# Fitting a helical minibinder to a polyprenyl synthetase

A protein surface that mixes oily side chains with charged and polar ones poses a chemical problem: a binder must cover the hydrocarbon while compensating any polar group it takes out of water. Our target, a bacterial polyprenyl synthetase, offers such a surface, built mostly from helices. The binder is a 73-residue minibinder that meets it with three helices of its own. None of these binders has been made or assayed, so all structures and binding effects are computed predictions.

Target sequence: MAAGVTEPRLLDRFNEAFRLTGIAFQIQDDILNLIGETELYGKEALGDLLEGKRTVMMIHLFRGASEAVRRRMHAINARPRTAKTDAMAQEMLRAMQRAGSIDYAIGLADRLANEGVRRFEADLRFIPETPGKAVLRQVSNYVTTRAL

Starting binder: MSERTRRDLRELLALLADPGPLSPAQIRRLKALFFALQFGDVAAYAKEHGISPHEAFHIRALEFVEDEDDDDD

Predicted structure:
């Protein structure tokens, strides 16, 4: 083990970095679910909106929305999934777009992914250059460059 | 940190510290560990608080946002 860093401390440091990249992965997946689906193949287009999932985008929307918009979004969310229409989901999407919630989520996911990779690199300095480190860097770069 | 997460991290560190070439199976295992560890302590948090893993991820993201705003000033 590297001098000045105990194994339990190193495990905690890696776990913290993984928490950041894990959150970034989930936000990226939520963004792709919202704006990355094609109408040709999308049987569950806007599925997270229809499910009422509390994504970072939804939370951002509610925090910044006017009273009127918040009441409308709550009214839509209070409906059972079977009573939510595609038009209601599109209305929520437009509200998110106008509020900048999608851009906010993109920026947050990027910052979390980059910080996680930065922490991995710092922690990896306690390990000699190895083929495993090269593989980890390659996988970590995927997180930071995942296209929408 | 759960015992499963700790074991997974130790296995990952062993693969990272190996000076020799990794076999295809070891590469697959390293990648599998990387992705599994994204959910490790979030899954334990979700179980402890009786919420979905998806919900737990977003709660943790909000905590990061609050701290980051303070740090940027």
């Amino acid at each position: 083990m590297a001098a000045g860093v105990t194994e339990p401390r190193l495990l905690d440091r890696f776990n913290e970095a993984f928490r950041l990249t894990g959150i970034a992965f989930q936000i990226q997946d939520d963004i792709l679910n919202l704006i990355g689906e094609t109408e040709l193949y999308g049987k569950e287009a806007l599925g997270d909106l229809l499910e009422g999932k509390r994504t970072v985008m939804m939370i951002h929307l509610f925090r910044g929305a006017s009273e009127a918009v918040r009441r409308r979004m709550h009214a839509i969310n209070a409906r059972p999934r079977t009573a939510k229409t595609d038009a209601m989901a599109q209305e929520m999407l437009r509200a998110m777009q106008r509020a900048g919630s999608i851009d906010y989520a993109i920026g947050l996911a990027d910052r979390l992914a980059n910080e996680g990779v930065r922490r991995f690199e710092a922690d990896l300095r306690f390990i000699p250059e190895t083929p495993g480190k090269a593989v980890l860097r390659q996988v970590s770069n995927y997180v930071t460059t995942r296209a929408l | 940190m759960s015992e499963r997460t700790r074991r997974d991290l130790r296995e990952l560190l062993a693969l990272l510290a190996d000076p020799g070439p990794l076999s295809p199976a070891q590469i697959r295992r390293l990648k599998a560990l990387f992705f599994a560890l994204q959910f490790g302590d979030v899954a334990a948090y979700a179980k402890e608080h009786g919420i979905s893993p998806h919900e737990a991820f977003h709660i943790r993201a909000l905590e990061f946002v609050e701290d980051e705003d303070d740090d940027d000033d």

Each mutant carries one substitution in the binder and is compared with the running best, initially the starting design.

## Helices 2 and 3 along the target's helical face

Leu37Ile, in helix 2, is predicted to be neutral. Both isomers pack against the target's Phe18, so moving the branch point preserves the hydrophobic contact. The starting design remains the running best.

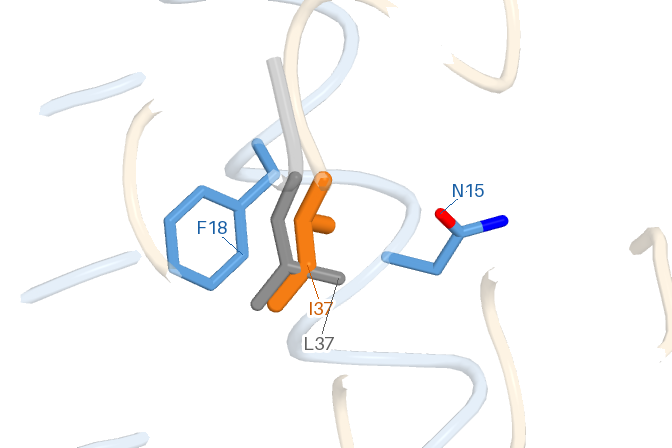
Leu37Ile near target Asn15 and Phe18, with the old side chain gray, the new one orange and target residues blue. These views use one predicted model apiece and draw its polar contacts as dashes; only those that persist from model to model count as bonds in the text.

Leu30Tyr, in the same helix, is expected neither to help nor to hurt. Tyrosine keeps leucine's contacts with target Gly132, Val135 and Leu136 and adds a hydrogen bond to the Gly132 backbone. Other contacts slip, including binder Ile27 against target Val135, which may offset the gain. Leucine stays.

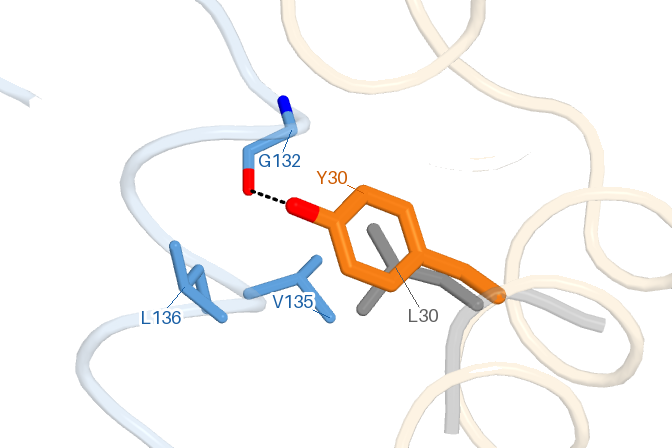
Leu30Tyr with target Gly132, Val135 and Leu136.

Phe64Leu, in helix 3, is predicted to be tolerated, without improving on the running best. Leucine reaches the same target residues as the ring, Leu20 and Leu112, suggesting that this patch does not require an aromatic partner.

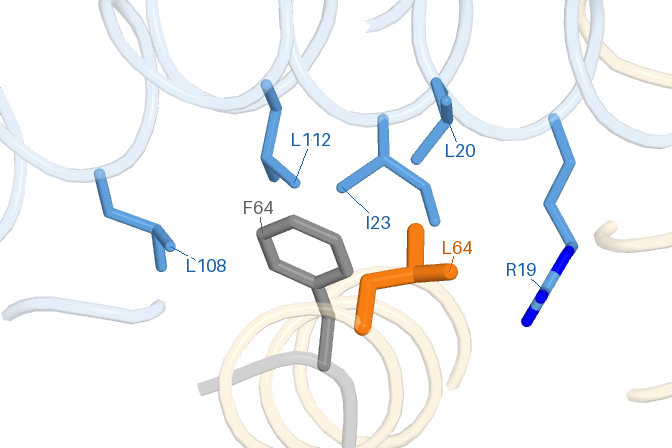
Phe64Leu with target Leu20, Leu108 and Leu112.

Asp41Lys, in helix 2, is predicted to diminish binding and is discarded. Aspartate hydrogen-bonds to target Asn15, whereas lysine only rests against it, and binder helix 1 loses some packing. The substitution also puts a positive charge near the target's Arg19, so repulsion is a plausible contributor.

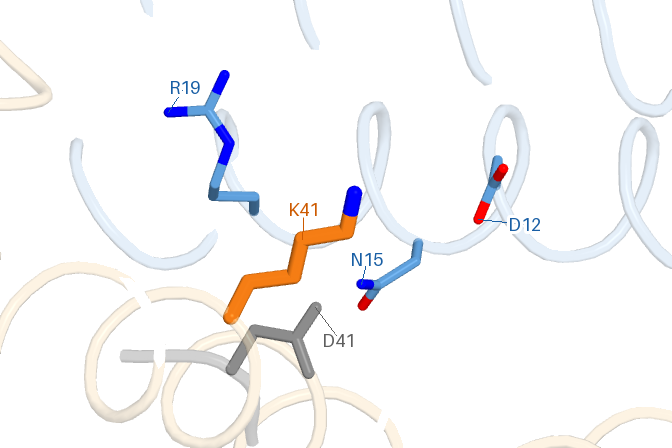
Asp41Lys with target Asp12, Asn15 and Arg19.

With Phe57Val, in helix 3, the model finds binding about as likely as before. The smaller valine no longer reaches target Gly22 but still covers Ile23 and Gln26, which appears sufficient. Phenylalanine is retained.

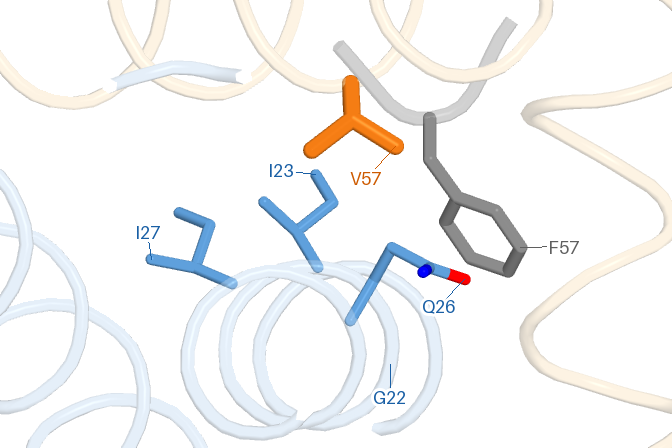
Phe57Val with target Gly22, Ile23 and Gln26.

Phe64Trp is predicted to be neutral. The indole extends the contact from target Leu20 and Leu112 to Leu108, while binder Phe35 and Gln38 lose touch with target Phe25. Extra bulk brings no evident net benefit, and the running best is unchanged.

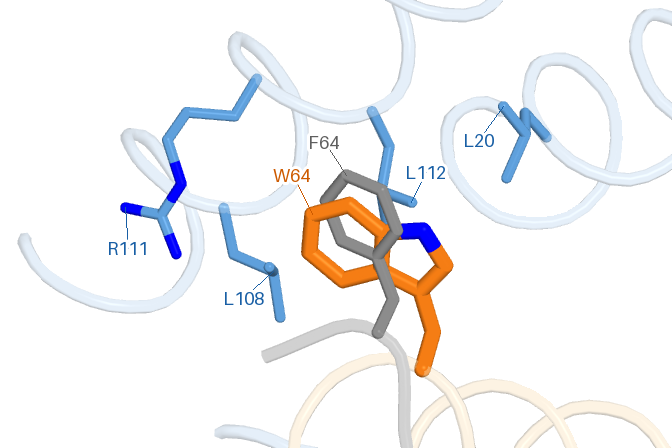
Phe64Trp with target Leu20, Leu108 and Leu112.

## Helix 1 and the target's N-terminal region

Arg10Glu leaves predicted binding about the same and is not kept. Arginine forms a salt bridge with target Glu7 and lies against Leu11; glutamate forfeits the bridge and only grazes Leu11. Ion pairs open to water often contribute little, which may explain why even charge reversal passes here.

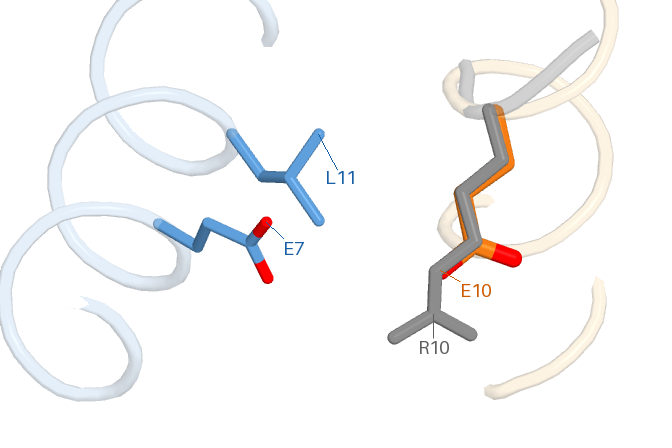
Arg10Glu with target Glu7 and Leu11.

Leu9Met is predicted to be tolerated, with no real gain. The flexible methionine holds on to target Leu11 and Asn15 and trades Phe18 for Phe14, apparently an even exchange of hydrophobic partners. We continue from the starting design.

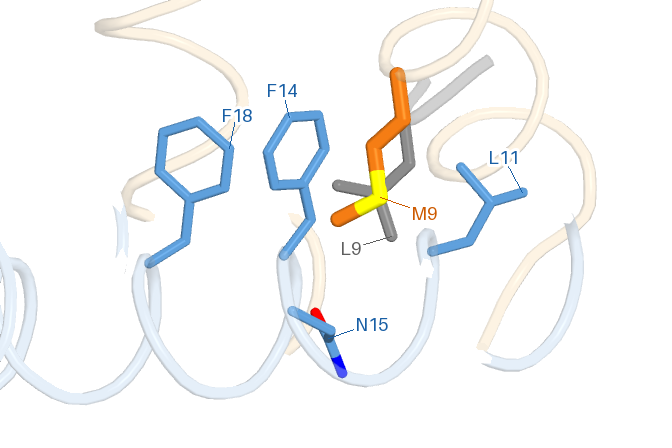
Leu9Met with target Leu11, Phe14, Asn15 and Phe18.

## The neighborhood of target Phe18 and Phe25

Gln38Leu, in helix 2, is predicted to be beneficial and becomes the running best. Glutamine lies against target Phe18, Thr21, Gly22 and Phe25, hydrogen-bonding to Thr21 and the Gly22 backbone. Leucine gives up those bonds but still packs on Phe18, Thr21 and Gly22, and binder Leu9 and Leu12 now reach target Phe14. A reasonable inference is that, between aromatic rings, the amide's hydrogen bonds do not repay the cost of removing it from water.

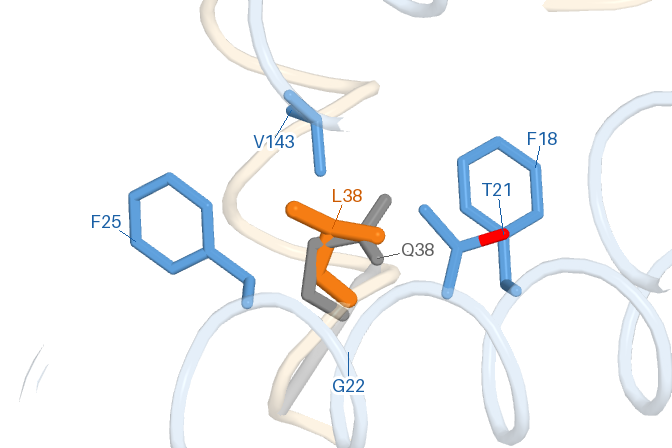
Gln38Leu with target Phe18, Thr21, Gly22 and Phe25.

On this new background, Leu9Gln in helix 1 is predicted to be neutral. Glutamine keeps the contacts with target Leu11 and Phe14, loses those with Asn15 and Phe18, and hydrogen-bonds to the Leu11 backbone. The bond may compensate for the lost packing, but the substitution is not adopted.

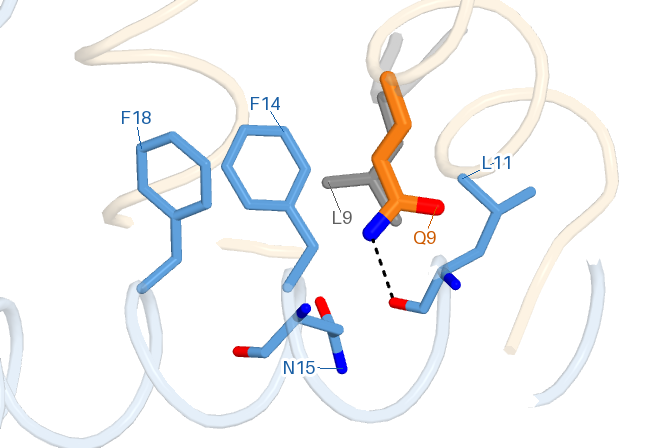
Leu9Gln with target Leu11, Phe14, Asn15 and Phe18.

Phe35Trp, in helix 2, is expected to make little difference. Phenylalanine touches target Phe25, Val139 and Val143; tryptophan keeps Phe25 but exchanges the valines for Tyr142. The larger ring seems to relocate the packing without improving it, and phenylalanine stays.

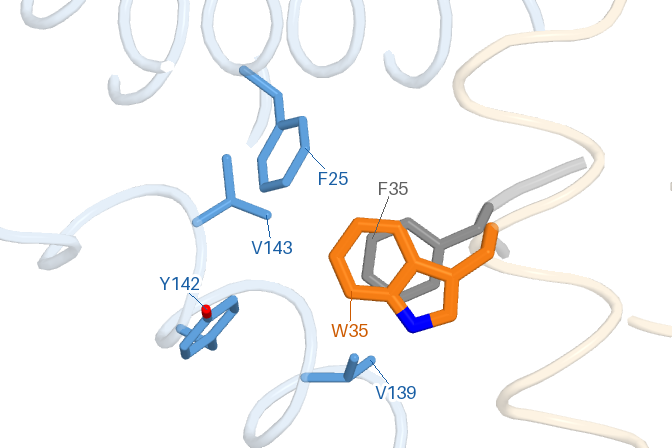
Phe35Trp with target Phe25, Val139, Tyr142 and Val143.

## The flanking hydrophobic patches

Phe64Met is predicted to be tolerated and leaves the running best in place. Methionine retains target Leu20 and Leu112 and also reaches Arg19 and Ile23. Every side chain tried at this binder position covers that leucine pair, so nonpolar coverage probably matters more than exact shape.

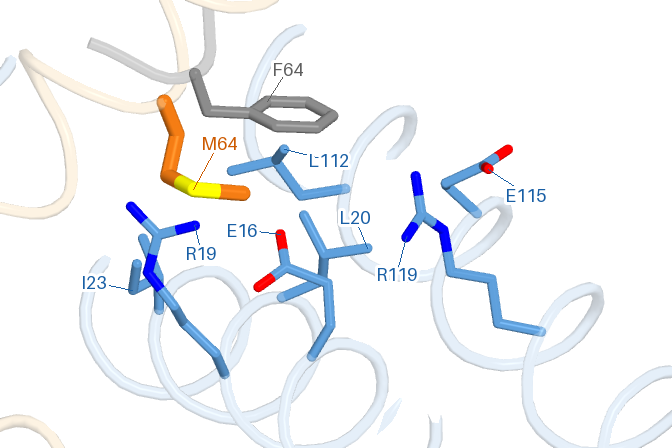
Phe64Met with target Arg19, Leu20, Ile23 and Leu112.

Phe35Met is about as likely to bind as the running best, by the model, and is set aside. The ring's packing on target Phe25, Val139 and Val143 shrinks to a glancing touch on Val143. Binder Leu38 picks up Val143, perhaps softening the loss, though the contacts do not fully explain this tolerance.

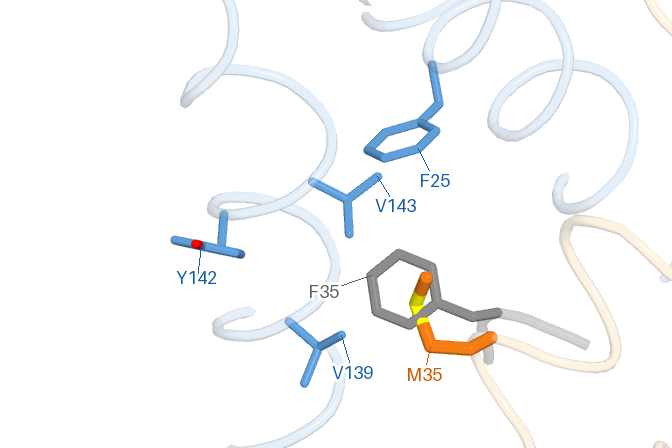
Phe35Met with target Phe25, Val139 and Val143.

Leu16Val, in helix 1, is predicted to be neutral. Valine loses target Phe14 and Leu124, gains Ile127 and Lys133, and keeps Gly132 and Leu136. The backbone hydrogen bond to target Thr130 survives, as it can with either side chain. Leucine is retained.

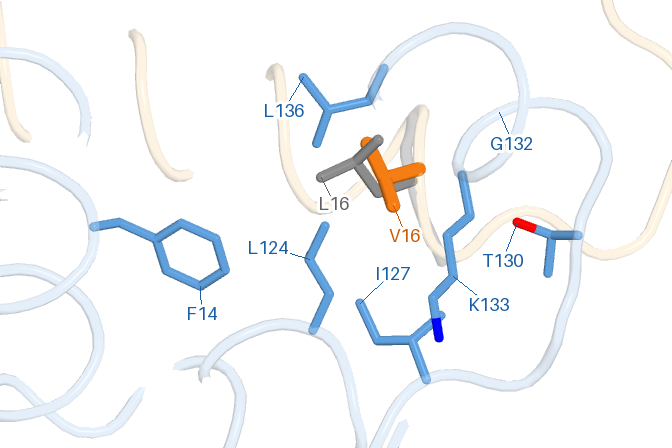
Leu16Val with target Phe14, Leu124, Ile127, Thr130, Gly132, Lys133 and Leu136.

## The target's Lys53–Thr55 loop and the region around Asn15

His58Ile, in helix 3, is predicted to boost binding and is carried forward alongside Leu38. Histidine packs on target Arg54 and Thr55 and hydrogen-bonds to the Arg54 backbone; isoleucine touches only Thr55. Nearby, binder Glu55 gains a salt bridge to target Arg54, and binder His54 meets target Gln26. The compact nonpolar side chain may let its neighbors settle better against the target, so a substitution must be read beyond its own contacts.

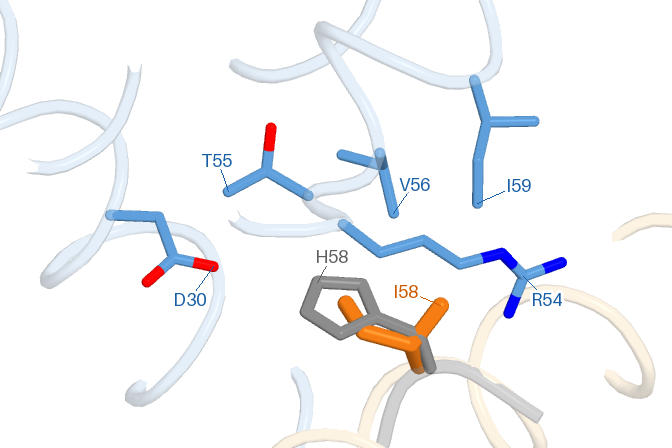
His58Ile with target Asp30, Arg54, Thr55 and Val56.

Leu9Gln, now made with Ile58 present, is again expected neither to help nor to hurt. As before, a hydrogen bond to the backbone of target Leu11 replaces packing on Asn15 and Phe18. This position appears to accept polar and nonpolar side chains alike, and leucine stays.

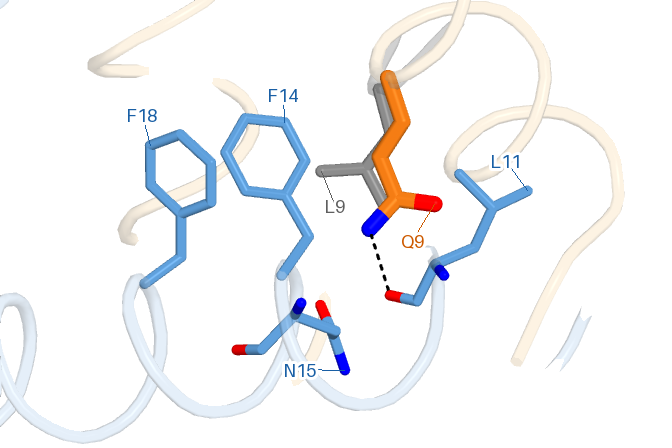
Leu9Gln with target Leu11, Phe14, Asn15 and Phe18.

Asp41Ser is predicted to be tolerated but offers no advantage, so it is not kept. In this background aspartate only brushes target Asn15 and Arg19, and serine does the same. The negative charge thus seems dispensable, suggesting that lysine's predicted penalty came from its positive charge or length, although the backgrounds differ.

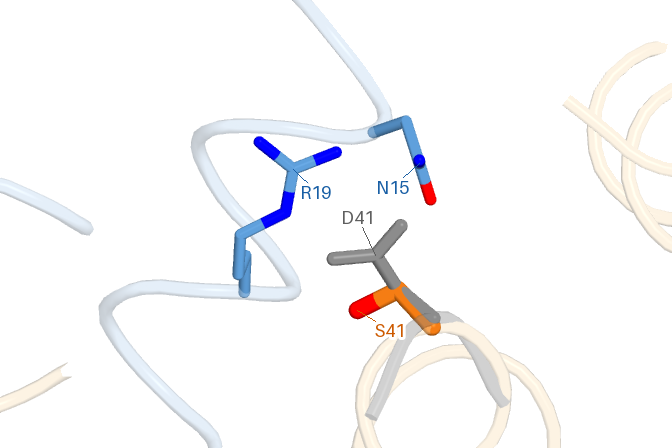
Asp41Ser with target Asn15 and Arg19.

## What the target asks of a binder

The best design overall combines Gln38Leu and His58Ile. It is far more likely to bind than the starting design, by the model, and its interface is predicted with confidence.

Final binder: MSERTRRDLRELLALLADPGPLSPAQIRRLKALFFALLFGDVAAYAKEHGISPHEAFIIRALEFVEDEDDDDD

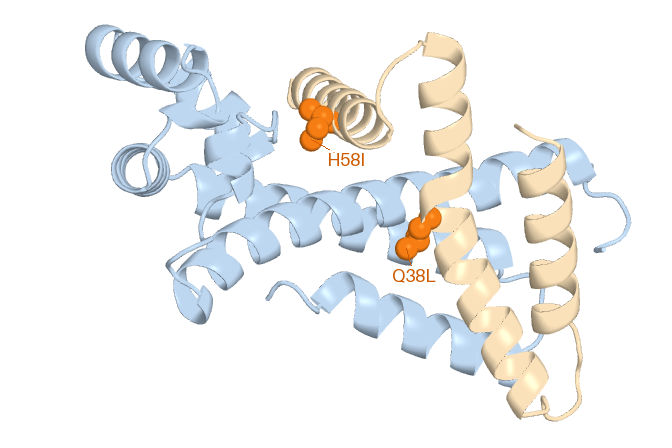
The final complex, with the target pale blue, the binder pale orange and the side chains that differ from the start as orange spheres.

The predictions favor a hydrophobic center on binder helix 2. Phe34, which was never substituted, reaches from target Phe18 to Phe120, Leu136, Val139 and Val143. Beside it, position 38 prefers leucine to glutamine against target Phe18, Gly22 and Phe25. On helix 3, position 58 prefers isoleucine to histidine against target Thr55, with binder Glu55 pairing with target Arg54 and binder His54 with target Asp30.

Around this center the modelled requirements are looser. Binder Leu12, Leu13 and Leu16 cover target Phe14, and positions 16, 30, 35, 37, 57 and 64 accept the largely hydrophobic alternatives tried, with no benefit from larger rings. Position 9 also accepts glutamine, and the salt bridge at position 10 appears optional.

The predictions argue against lysine at position 41, near target Arg19, where a short acidic or neutral polar side chain serves. They also caution against keeping a polar residue merely for its hydrogen bonds: at positions 38 and 58, this target is predicted to prefer aliphatic packing.